The target was Peroxisome biogenesis protein 5-like from Mesangiospermae.

Target sequence: MALDLKPNYVRAWANMGISYANQGMHEDSIRYYVRALAMNPKADNAWQYLRISLSCASRNDMFEACDSRNIDVLQKEFPL

Starting antibody Fv, numbered sequentially along its heavy (H:) and light (L:) chains: VH: QVQLKQSGPGLVQPSQSLSITCTVSGFSLEDARIHWVRQSPGKGLEWLGVIFVSGSTKYNTPFTSRLSINKDNSKSQVFFKMNSLQSNDTAIYYCARGDYPHRNVLKYWGQGTLVTVSA VL: DILLTQSPVILSVSPGERVSFSCRASQSIGNKLHWYQQRTNGSPRLLIKYASTLESGIPSRFSGSGSGTDFTLSINSVESEDIADYYCQQSAQYPLTFGAGTKLELK

This is the structural model for those sequences.
């Protein structure tokens, strides 16, 4: 599926993250959540989903970046 | 050209420490994960750990008490140190860069460092 | 930890034959299975990533298939340069793990 980069597709990126998380593909879900949050840093639900996926992926080293909402650090670690 | 070049001693006395430097070129360490893998007759290919883009690390459970991975982004160097070596630590040690964007598929490998632990 | 079981331990074939390598995971790993070739005195060389994606620069006689727990690497016409050990590796979870390998030799 090709994703459109228009601003109103933030939900599409988050939905891809949810789909990967439901398949147990947690590092993939992280990448899509981070992309969505780069577009809309105020999406509180996506921050919570990211926190869960980081735990499931055994990336607890990234909890502080997630909790402080440091999107630049997260994008550098988890690019698409 | 992406390259990972390894240095360090090949012969180590029991109970001593192993230090290997992986010097990289053709990419920035700020954008890469560097994994360490060893290969021995007894255990085959064994993942030891990784230093992430951020500089944080993750180690395979048996090595958490004696393995330290660090890096200096400005020198393009990754430093591997493992303490308290015994004979079953004899192996070829590799550094490897993960493939972009997922970084846990090991596309680029160093040449390997044969480490022999002698009596 | 995810155990990867490769079979057989050794494959002996004649040049031009088709050969297949098996890797079985102890739990489902989706498509997070990768294949490496290692020639004598060489470092591992990535062949196939994500079960079926051929790495750039790898000859088209190599292919990969499978998902979940059962994965296959195939060479459709073996050449003498393919004499090597072949390993699978999973990236679904830490620690990353490798299979024990399959040795390919020519008769």
């Amino acid at each position: 599926m090709a994703l459109d980069l228009k601003p109103n597709y933030v939900r599409a990126w988050a939905n891809m993250g949810i789909s990967y998380a439901n398949q147990g593909m947690h590092e993939d879900s992280i990448r899509y959540y981070v992309r969505a949050l780069a577009m809309n840093p105020k999406a509180d639900n996506a921050w919570q989903y990211l926190r869960i996926s980081l735990s499931c992926a055994s990336r607890n080293d990234m909890f502080e970046a997630c909790d402080s909402r440091n999107i630049d650090v997260l994008q550098k670690e988890f690019p698409l | 050209q992406v390259q990972l070049k390894q240095s360090g001693p090949g012969l180590v006395q029991p109970s001593q420490s192993l230090s290997i430097t992986c010097t990289v070129s053709g990419f920035s360490l700020e954008d890469a994960r560097i994994h360490w893998v060893r290969q021995s007759p007894g255990k085959g290919l064994e993942w030891l750990g990784v230093i992430f883009v951020s500089g944080s690390t993750k180690y395979n459970t048996p090595f958490t008490s004696r393995l330290s991975i660090n890096k200096d982004n400005s020198k393009s160097q990754v430093f591997f140190k493992m303490n308290s070596l015994q004979s079953n630590d004899t192996a070829i040690y590799y550094c490897a860069r993960g493939d972009y964007p997922h970084r846990n598929v090991l596309k680029y490998w160093g040449q390997g460092t044969l480490v022999t632990v002698s009596a | 930890d995810i155990l990867l079981t490769q079979s057989p331990v050794i494959l002996s074939v004649s040049p031009g034959e088709r050969v297949s390598f098996s890797c079985r995971a102890s739990q489902s790993i989706g498509n997070k299975l990768h294949w490496y070739q290692q020639r004598t005195n060489g470092s591992p060389r990535l062949l196939i990533k994500y079960a079926s994606t051929l790495e750039s620069g790898i000859p088209s006689r190599f292919s990969g298939s499978g998902s979940g727990t059962d994965f296959t690497l195939s060479i459709n016409s073996v050449e003498s340069e393919d004499i090597a050990d072949y390993y699978c590796q999973q990236s679904a979870q830490y620690p990353l793990t490798f299979g024990a390998g399959t040795k390919l030799e020519l008769k």

Every structure and binding outcome here was predicted from a modeled interface, not measured.

## Round 1: H:S56R

With H:S56R, the design was expected to be a much weaker binder than the start. In CDR-H2, H:Ser56 had rested against target Asp61 and hydrogen-bonded to it. Arginine gave no reliable pose despite its complementary charge, perhaps because it was too long for the space.

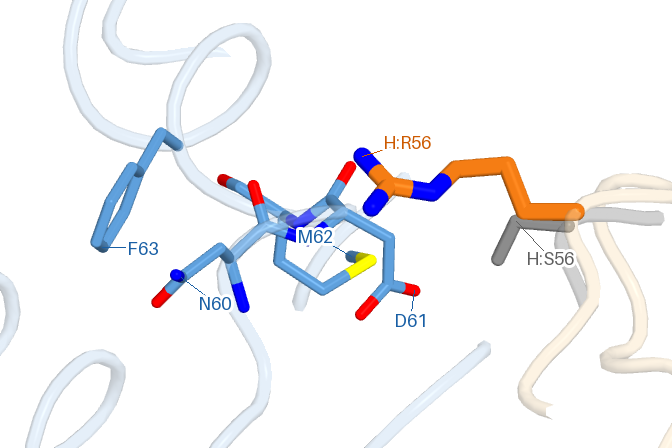
H:S56R overlaid on the earlier pose, with the old side chain gray, the new one orange and target Asn60, Asp61, Met62 and Phe63 blue. In every panel, a dashed line is a polar contact in that particular model; the text counts only contacts that most of the models share.

## Round 2: H:F52R

H:F52R was also expected to give a far weaker binder than the start. The CDR-H2 ring had lain against target Arg59, Asp61 and Glu77, whereas the variant could not be placed confidently. Lost packing and repulsion from Arg59 were both plausible causes.

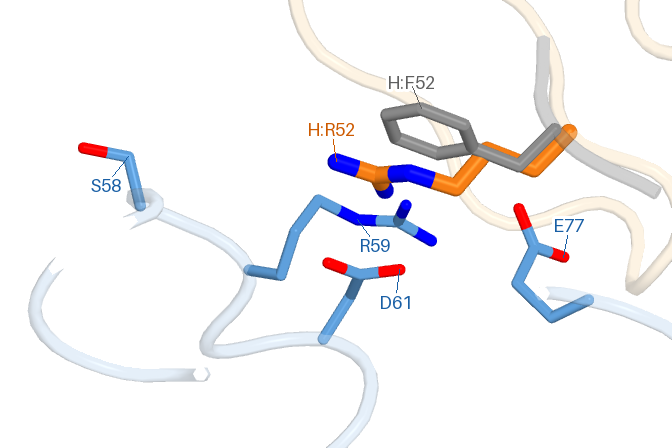
H:F52R overlaid on the earlier pose beside target Arg59, Asp61 and Glu77.

## Round 3: H:E30D/H:N104P

The H:E30D/H:N104P variant was expected to be a stronger binder and became the running best. In CDR-H1, the shorter H:Asp30 only grazed target Lys76, giving up a salt bridge. In CDR-H3, H:Pro104 lost asparagine's hydrogen bond to target Glu27 and just brushed Arg31.

Among other gains and losses, H:Ser54 acquired a hydrogen bond to target Asp61, and H:His102 settled against target Pro79. Proline may have steadied the loop, but the contacts did not clearly explain the gain, and neither change was isolated.

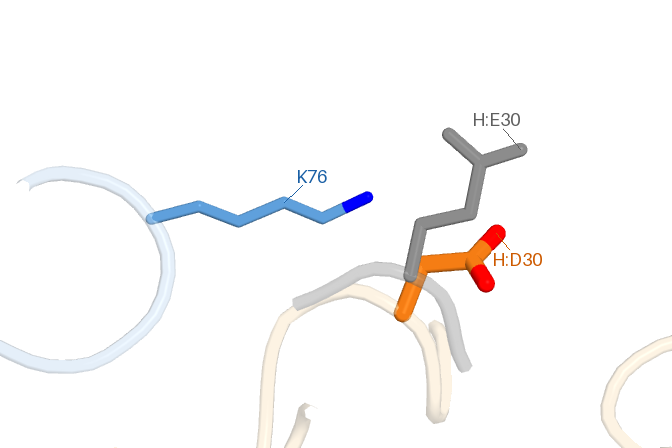
H:E30D beside target Lys76.

## Round 4: H:P104L/L:K32S

A weaker binder than the running best was expected from H:P104L/L:K32S. Leucine reached target Glu27, while serine in CDR-L1 kept only glancing contact where lysine had packed against target Met25 and formed a salt bridge with Asp28. The pose shifted, and the hydrogen bonds from H:Ser54 to target Asp61 and from H:His102 to target Arg31 disappeared, although others formed. Either change could have been responsible.

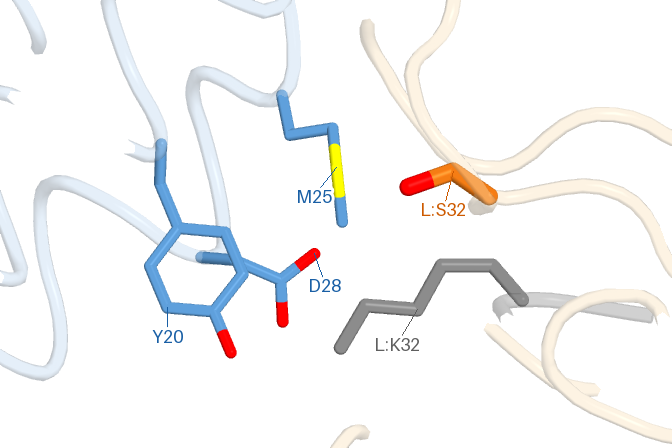
L:K32S with target Tyr20, Met25 and Asp28.

## Round 5: H:F52L

H:F52L was expected to make a much weaker binder. Phenylalanine had leaned on target Arg59, and leucine yielded no dependable pose. Hydrophobicity alone seemed insufficient, possibly because a flat aromatic face suits an arginine neighbor better.

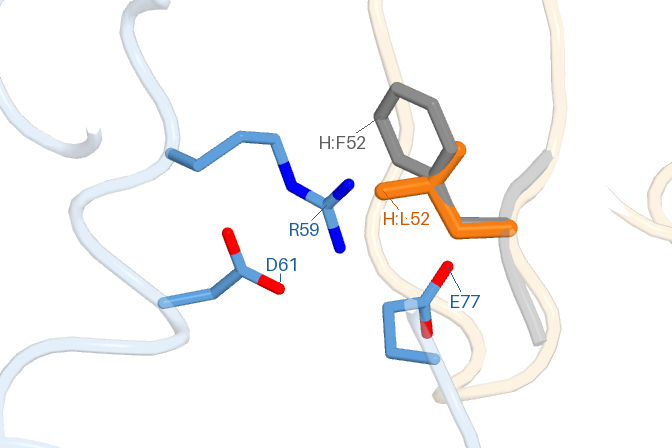
H:F52L overlaid on the earlier pose near target Arg59, Asp61 and Glu77.

## Round 6: H:F52E/H:V53H

After H:F52E/H:V53H, a far weaker binder was expected, and no credible complex emerged. H:Phe52 had contacted target Arg59, while H:Val53 had packed against target Lys76 and hydrogen-bonded through its backbone to Glu77. Losing the ring may have sufficed, leaving histidine's effect unknown.

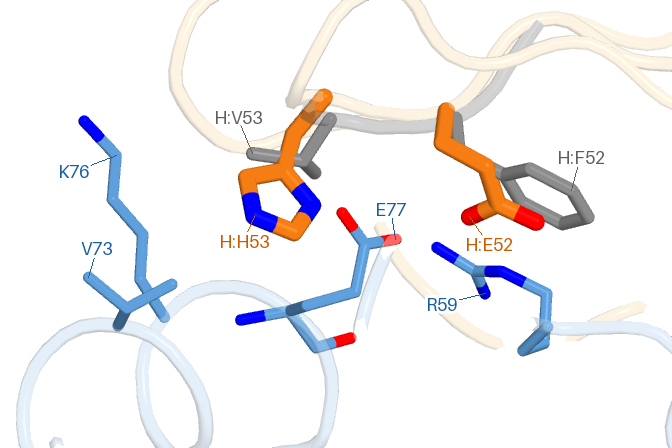
H:F52E/H:V53H overlaid on the earlier pose with target Arg59, Lys76 and Glu77.

## Round 7: H:R33L/H:H102F

H:R33L/H:H102F was expected to be a much weaker binder and lacked a reliable pose. In CDR-H1, H:Arg33 had formed salt bridges with target Glu27 and Glu77. In CDR-H3, H:His102 had touched target Pro79 and hydrogen-bonded to Arg31 and the Lys76 backbone. The nonpolar replacements could supply neither charge nor side-chain hydrogen bonds, a likely reason for the loss.

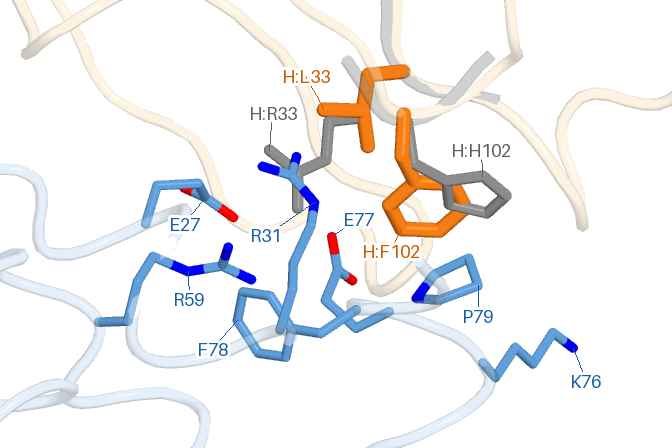
H:R33L/H:H102F overlaid on the earlier pose among target Glu27, Arg31, Glu77 and Pro79.

## Round 8: H:K58G

H:K58G was expected to yield a stronger binder and joined H:E30D/H:N104P in the running best. The CDR-H2 lysine had only skimmed target Ala57 and Ser58, and glycine made no steady contact. No new interaction explained the gain, though removing a positive charge near target Arg59 may have helped.

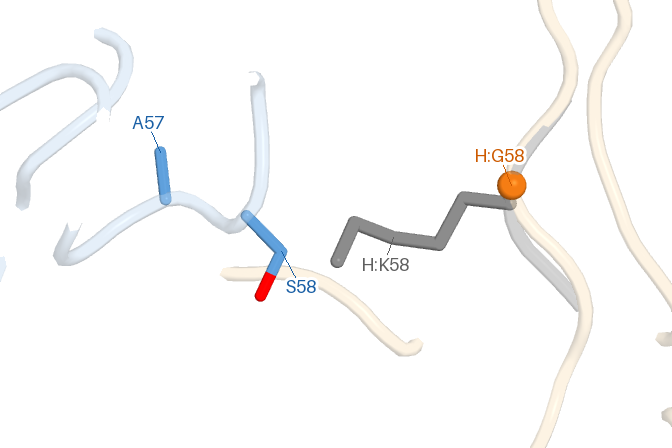
H:K58G beside target Ala57 and Ser58.

## Round 9: H:H102W/L:A92H

For H:H102W/L:A92H, the expectation was a far weaker binder. Tryptophan stayed against target Pro79 and bonded to its backbone but lost the hydrogen bonds to Arg31 and Lys76. In CDR-L3, L:His92 traded alanine's contact with target Met25 for packing on Gly24 and a hydrogen bond to its backbone. H:Ser54 also lost its bond to target Asp61. Extra bulk at either position may have disturbed the fit.

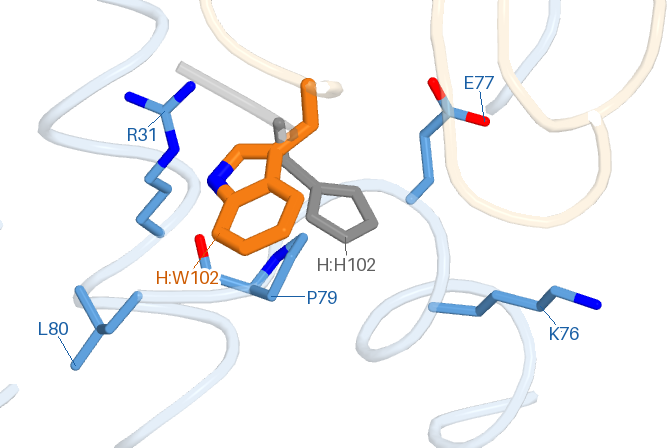
H:H102W with target Arg31, Lys76 and Pro79.

## Round 10: H:S54V/L:K32S

With H:S54V/L:K32S, the design was expected to be a much stronger binder, and both changes entered the running best. In CDR-H2, H:Val54 gave up serine's hydrogen bond to target Asp61, kept its backbone bond to Glu77 and packed against Lys76 and Glu77, whose carbon stems can suit a small hydrophobic group. H:Phe52 regained contact with target Asp61 and Glu77.

L:Ser32 replaced the salt bridge to target Asp28 with a hydrogen bond and left Tyr20 and Met25. Tighter CDR-H2 packing was a plausible explanation, but neither change was tested alone.

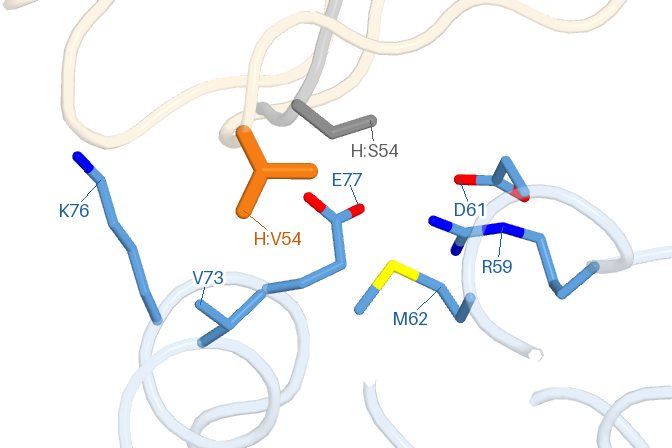
H:S54V among target Asp61, Lys76 and Glu77.

## Round 11: H:R33D/H:H102W

A far weaker binder was expected from H:R33D/H:H102W, which could not be positioned with confidence. Aspartate put a negative charge where arginine had paired with target Glu27 and Glu77, probably causing repulsion. Replacing H:His102, which had packed against target Pro79 and bonded to its backbone, may have added to the cost.

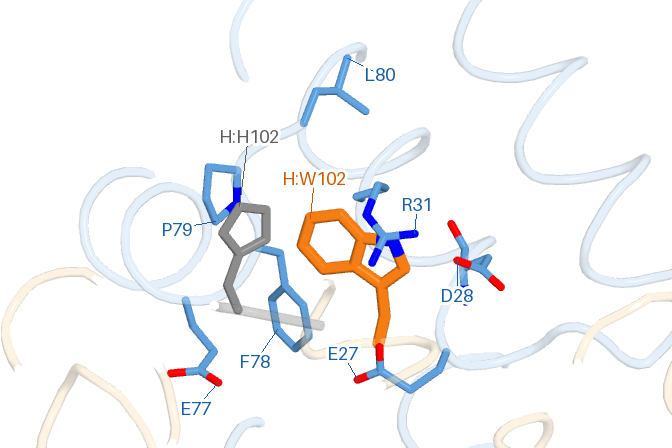
H:H102W overlaid on the earlier pose near target Arg31, Pro79 and Leu80.

## Round 12: L:Y94V

L:Y94V was expected to be a weaker binder than the running best. This CDR-L3 position kept its backbone hydrogen bonds to target Ala57 and Ser58, but valine rested on Ser58 where tyrosine had reached Glu27 and Arg59. Hydrogen bonds from L:Tyr50 to target Asp28 and from L:Ala92 to target His26 also vanished. The ring's reach appeared to matter.

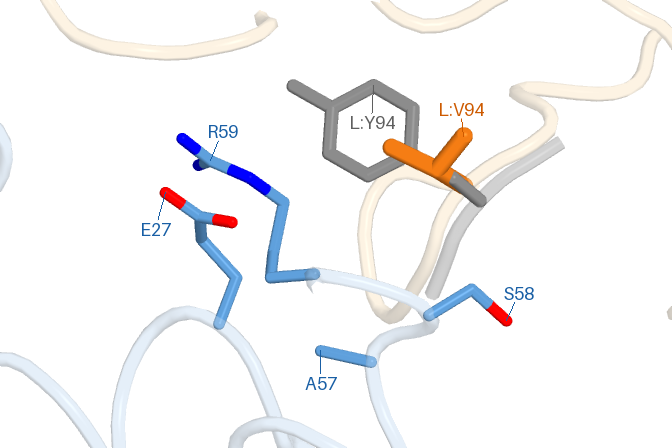
L:Y94V with target Glu27, Ala57, Ser58 and Arg59.

## Round 13: H:S56L/L:Y94F

H:S56L/L:Y94F was expected to produce a much weaker binder, with no trustworthy pose. Leucine removed the hydroxyl that had bonded to target Asp61. Phenylalanine also dropped a hydroxyl but kept the ring that had met target Glu27 and Arg59. The result echoed round 1 in suggesting a need for small, polar H:Ser56, although L:Y94F could have contributed.

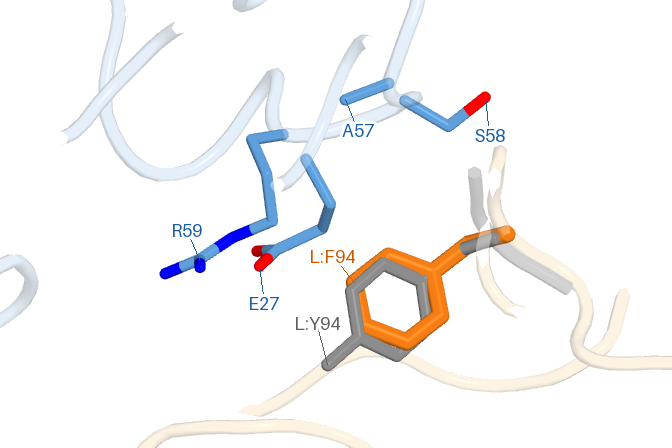
L:Y94F overlaid on the earlier pose beside target Glu27 and Arg59.

## Round 14: L:A92S

The L:A92S variant was expected to be about as strong a binder as the running best, so alanine stayed. Serine preserved the backbone hydrogen bonds with target His26 and Glu27 and added one to the Gly24 backbone. That bond may only have repaid the cost of taking a hydroxyl out of water.

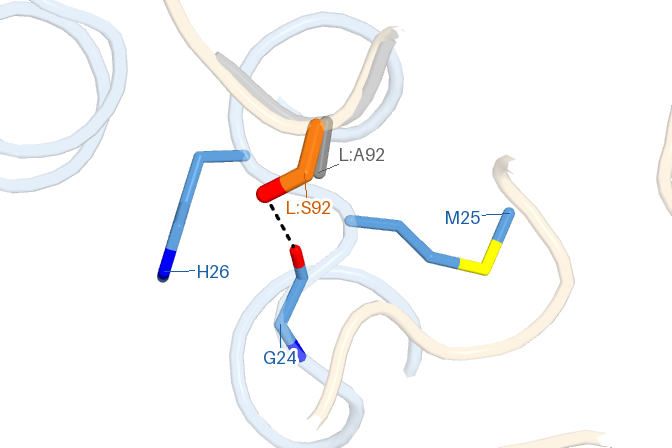
L:A92S beside target Gly24, Met25 and His26.

## Round 15: H:V54D

With H:V54D, a far weaker binder was expected. Valine had nestled against target Lys76 and Glu77, whereas aspartate left the pose uncertain. It probably sacrificed nonpolar packing while bringing a negative charge close to target Glu77 and Asp61.

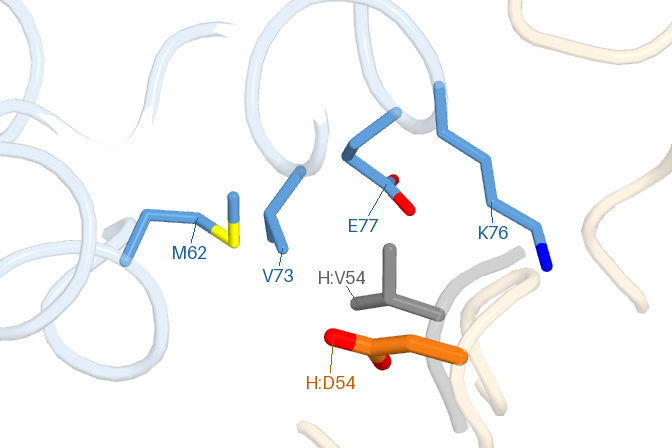
H:V54D overlaid on the earlier pose among target Met62, Val73, Lys76 and Glu77.

## Round 16: H:P104L/L:A92S

H:P104L/L:A92S was expected to be a weaker binder. Leucine touched target Glu27 as proline had, while L:Ser92 gained a hydrogen bond to target Gly24 and lost the backbone bond to Glu27. H:His102 stopped packing against target Pro79, and H:Arg103 picked up that contact. Because L:A92S alone had been neutral, leucine was the likelier cause, perhaps through a reshaped CDR-H3.

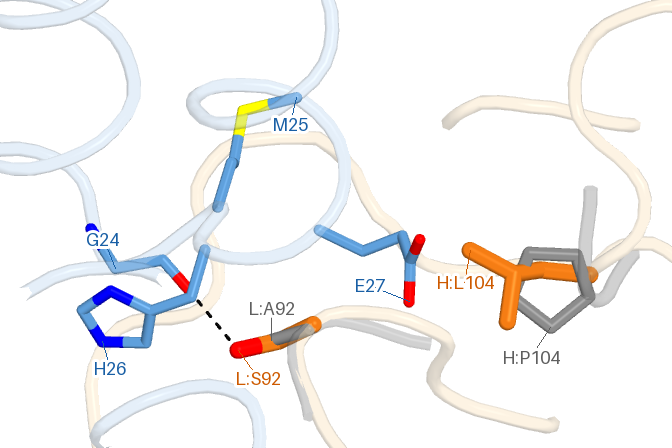
H:P104L/L:A92S with target Gly24, Met25, His26 and Glu27.

## The resulting design

The overall best came from round 10, carried H:E30D/H:S54V/H:K58G/H:N104P/L:K32S and was expected to be a much stronger binder than the start.

Final sequence: VH: QVQLKQSGPGLVQPSQSLSITCTVSGFSLDDARIHWVRQSPGKGLEWLGVIFVVGSTGYNTPFTSRLSINKDNSKSQVFFKMNSLQSNDTAIYYCARGDYPHRPVLKYWGQGTLVTVSA VL: DILLTQSPVILSVSPGERVSFSCRASQSIGNSLHWYQQRTNGSPRLLIKYASTLESGIPSRFSGSGSGTDFTLSINSVESEDIADYYCQQSAQYPLTFGAGTKLELK

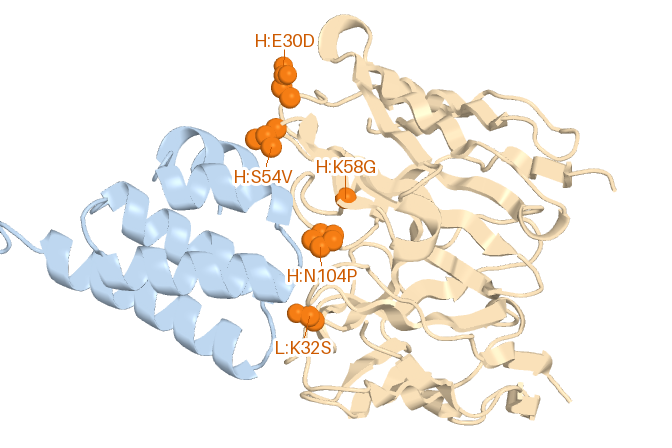
The final complex, with the target pale blue, the binder pale orange and side chains that differ from the start as orange spheres.

The predictions favored a closely fitted CDR-H2: aromatic H:Phe52 against target Arg59, Asp61 and Glu77, compact hydrophobic H:Val53 and H:Val54 against target Lys76 and Glu77, and small, polar H:Ser56 at target Asp61. They were also consistent with keeping positive H:Arg33 between target Glu27 and Glu77, modestly sized H:His102 at target Pro79 and rigid H:Pro104. Those three positions and H:Val53 were only changed alongside other residues, so their individual roles remained less certain.

On the light chain, the predictions preferred the long aromatic reach of L:Tyr94 toward target Glu27 and Arg59. L:Ser32 and L:Tyr50 supplied hydrogen bonds to target Asp28, while L:Ala92 bound through its backbone and tolerated serine.

The predictions argued against losing the H:Phe52 ring, enlarging H:Ser56, putting an acid in place of H:Val54 or restoring lysine at H:Gly58. Less directly, they discouraged removing the positive charge of H:Arg33, enlarging H:His102 or replacing H:Pro104 with leucine.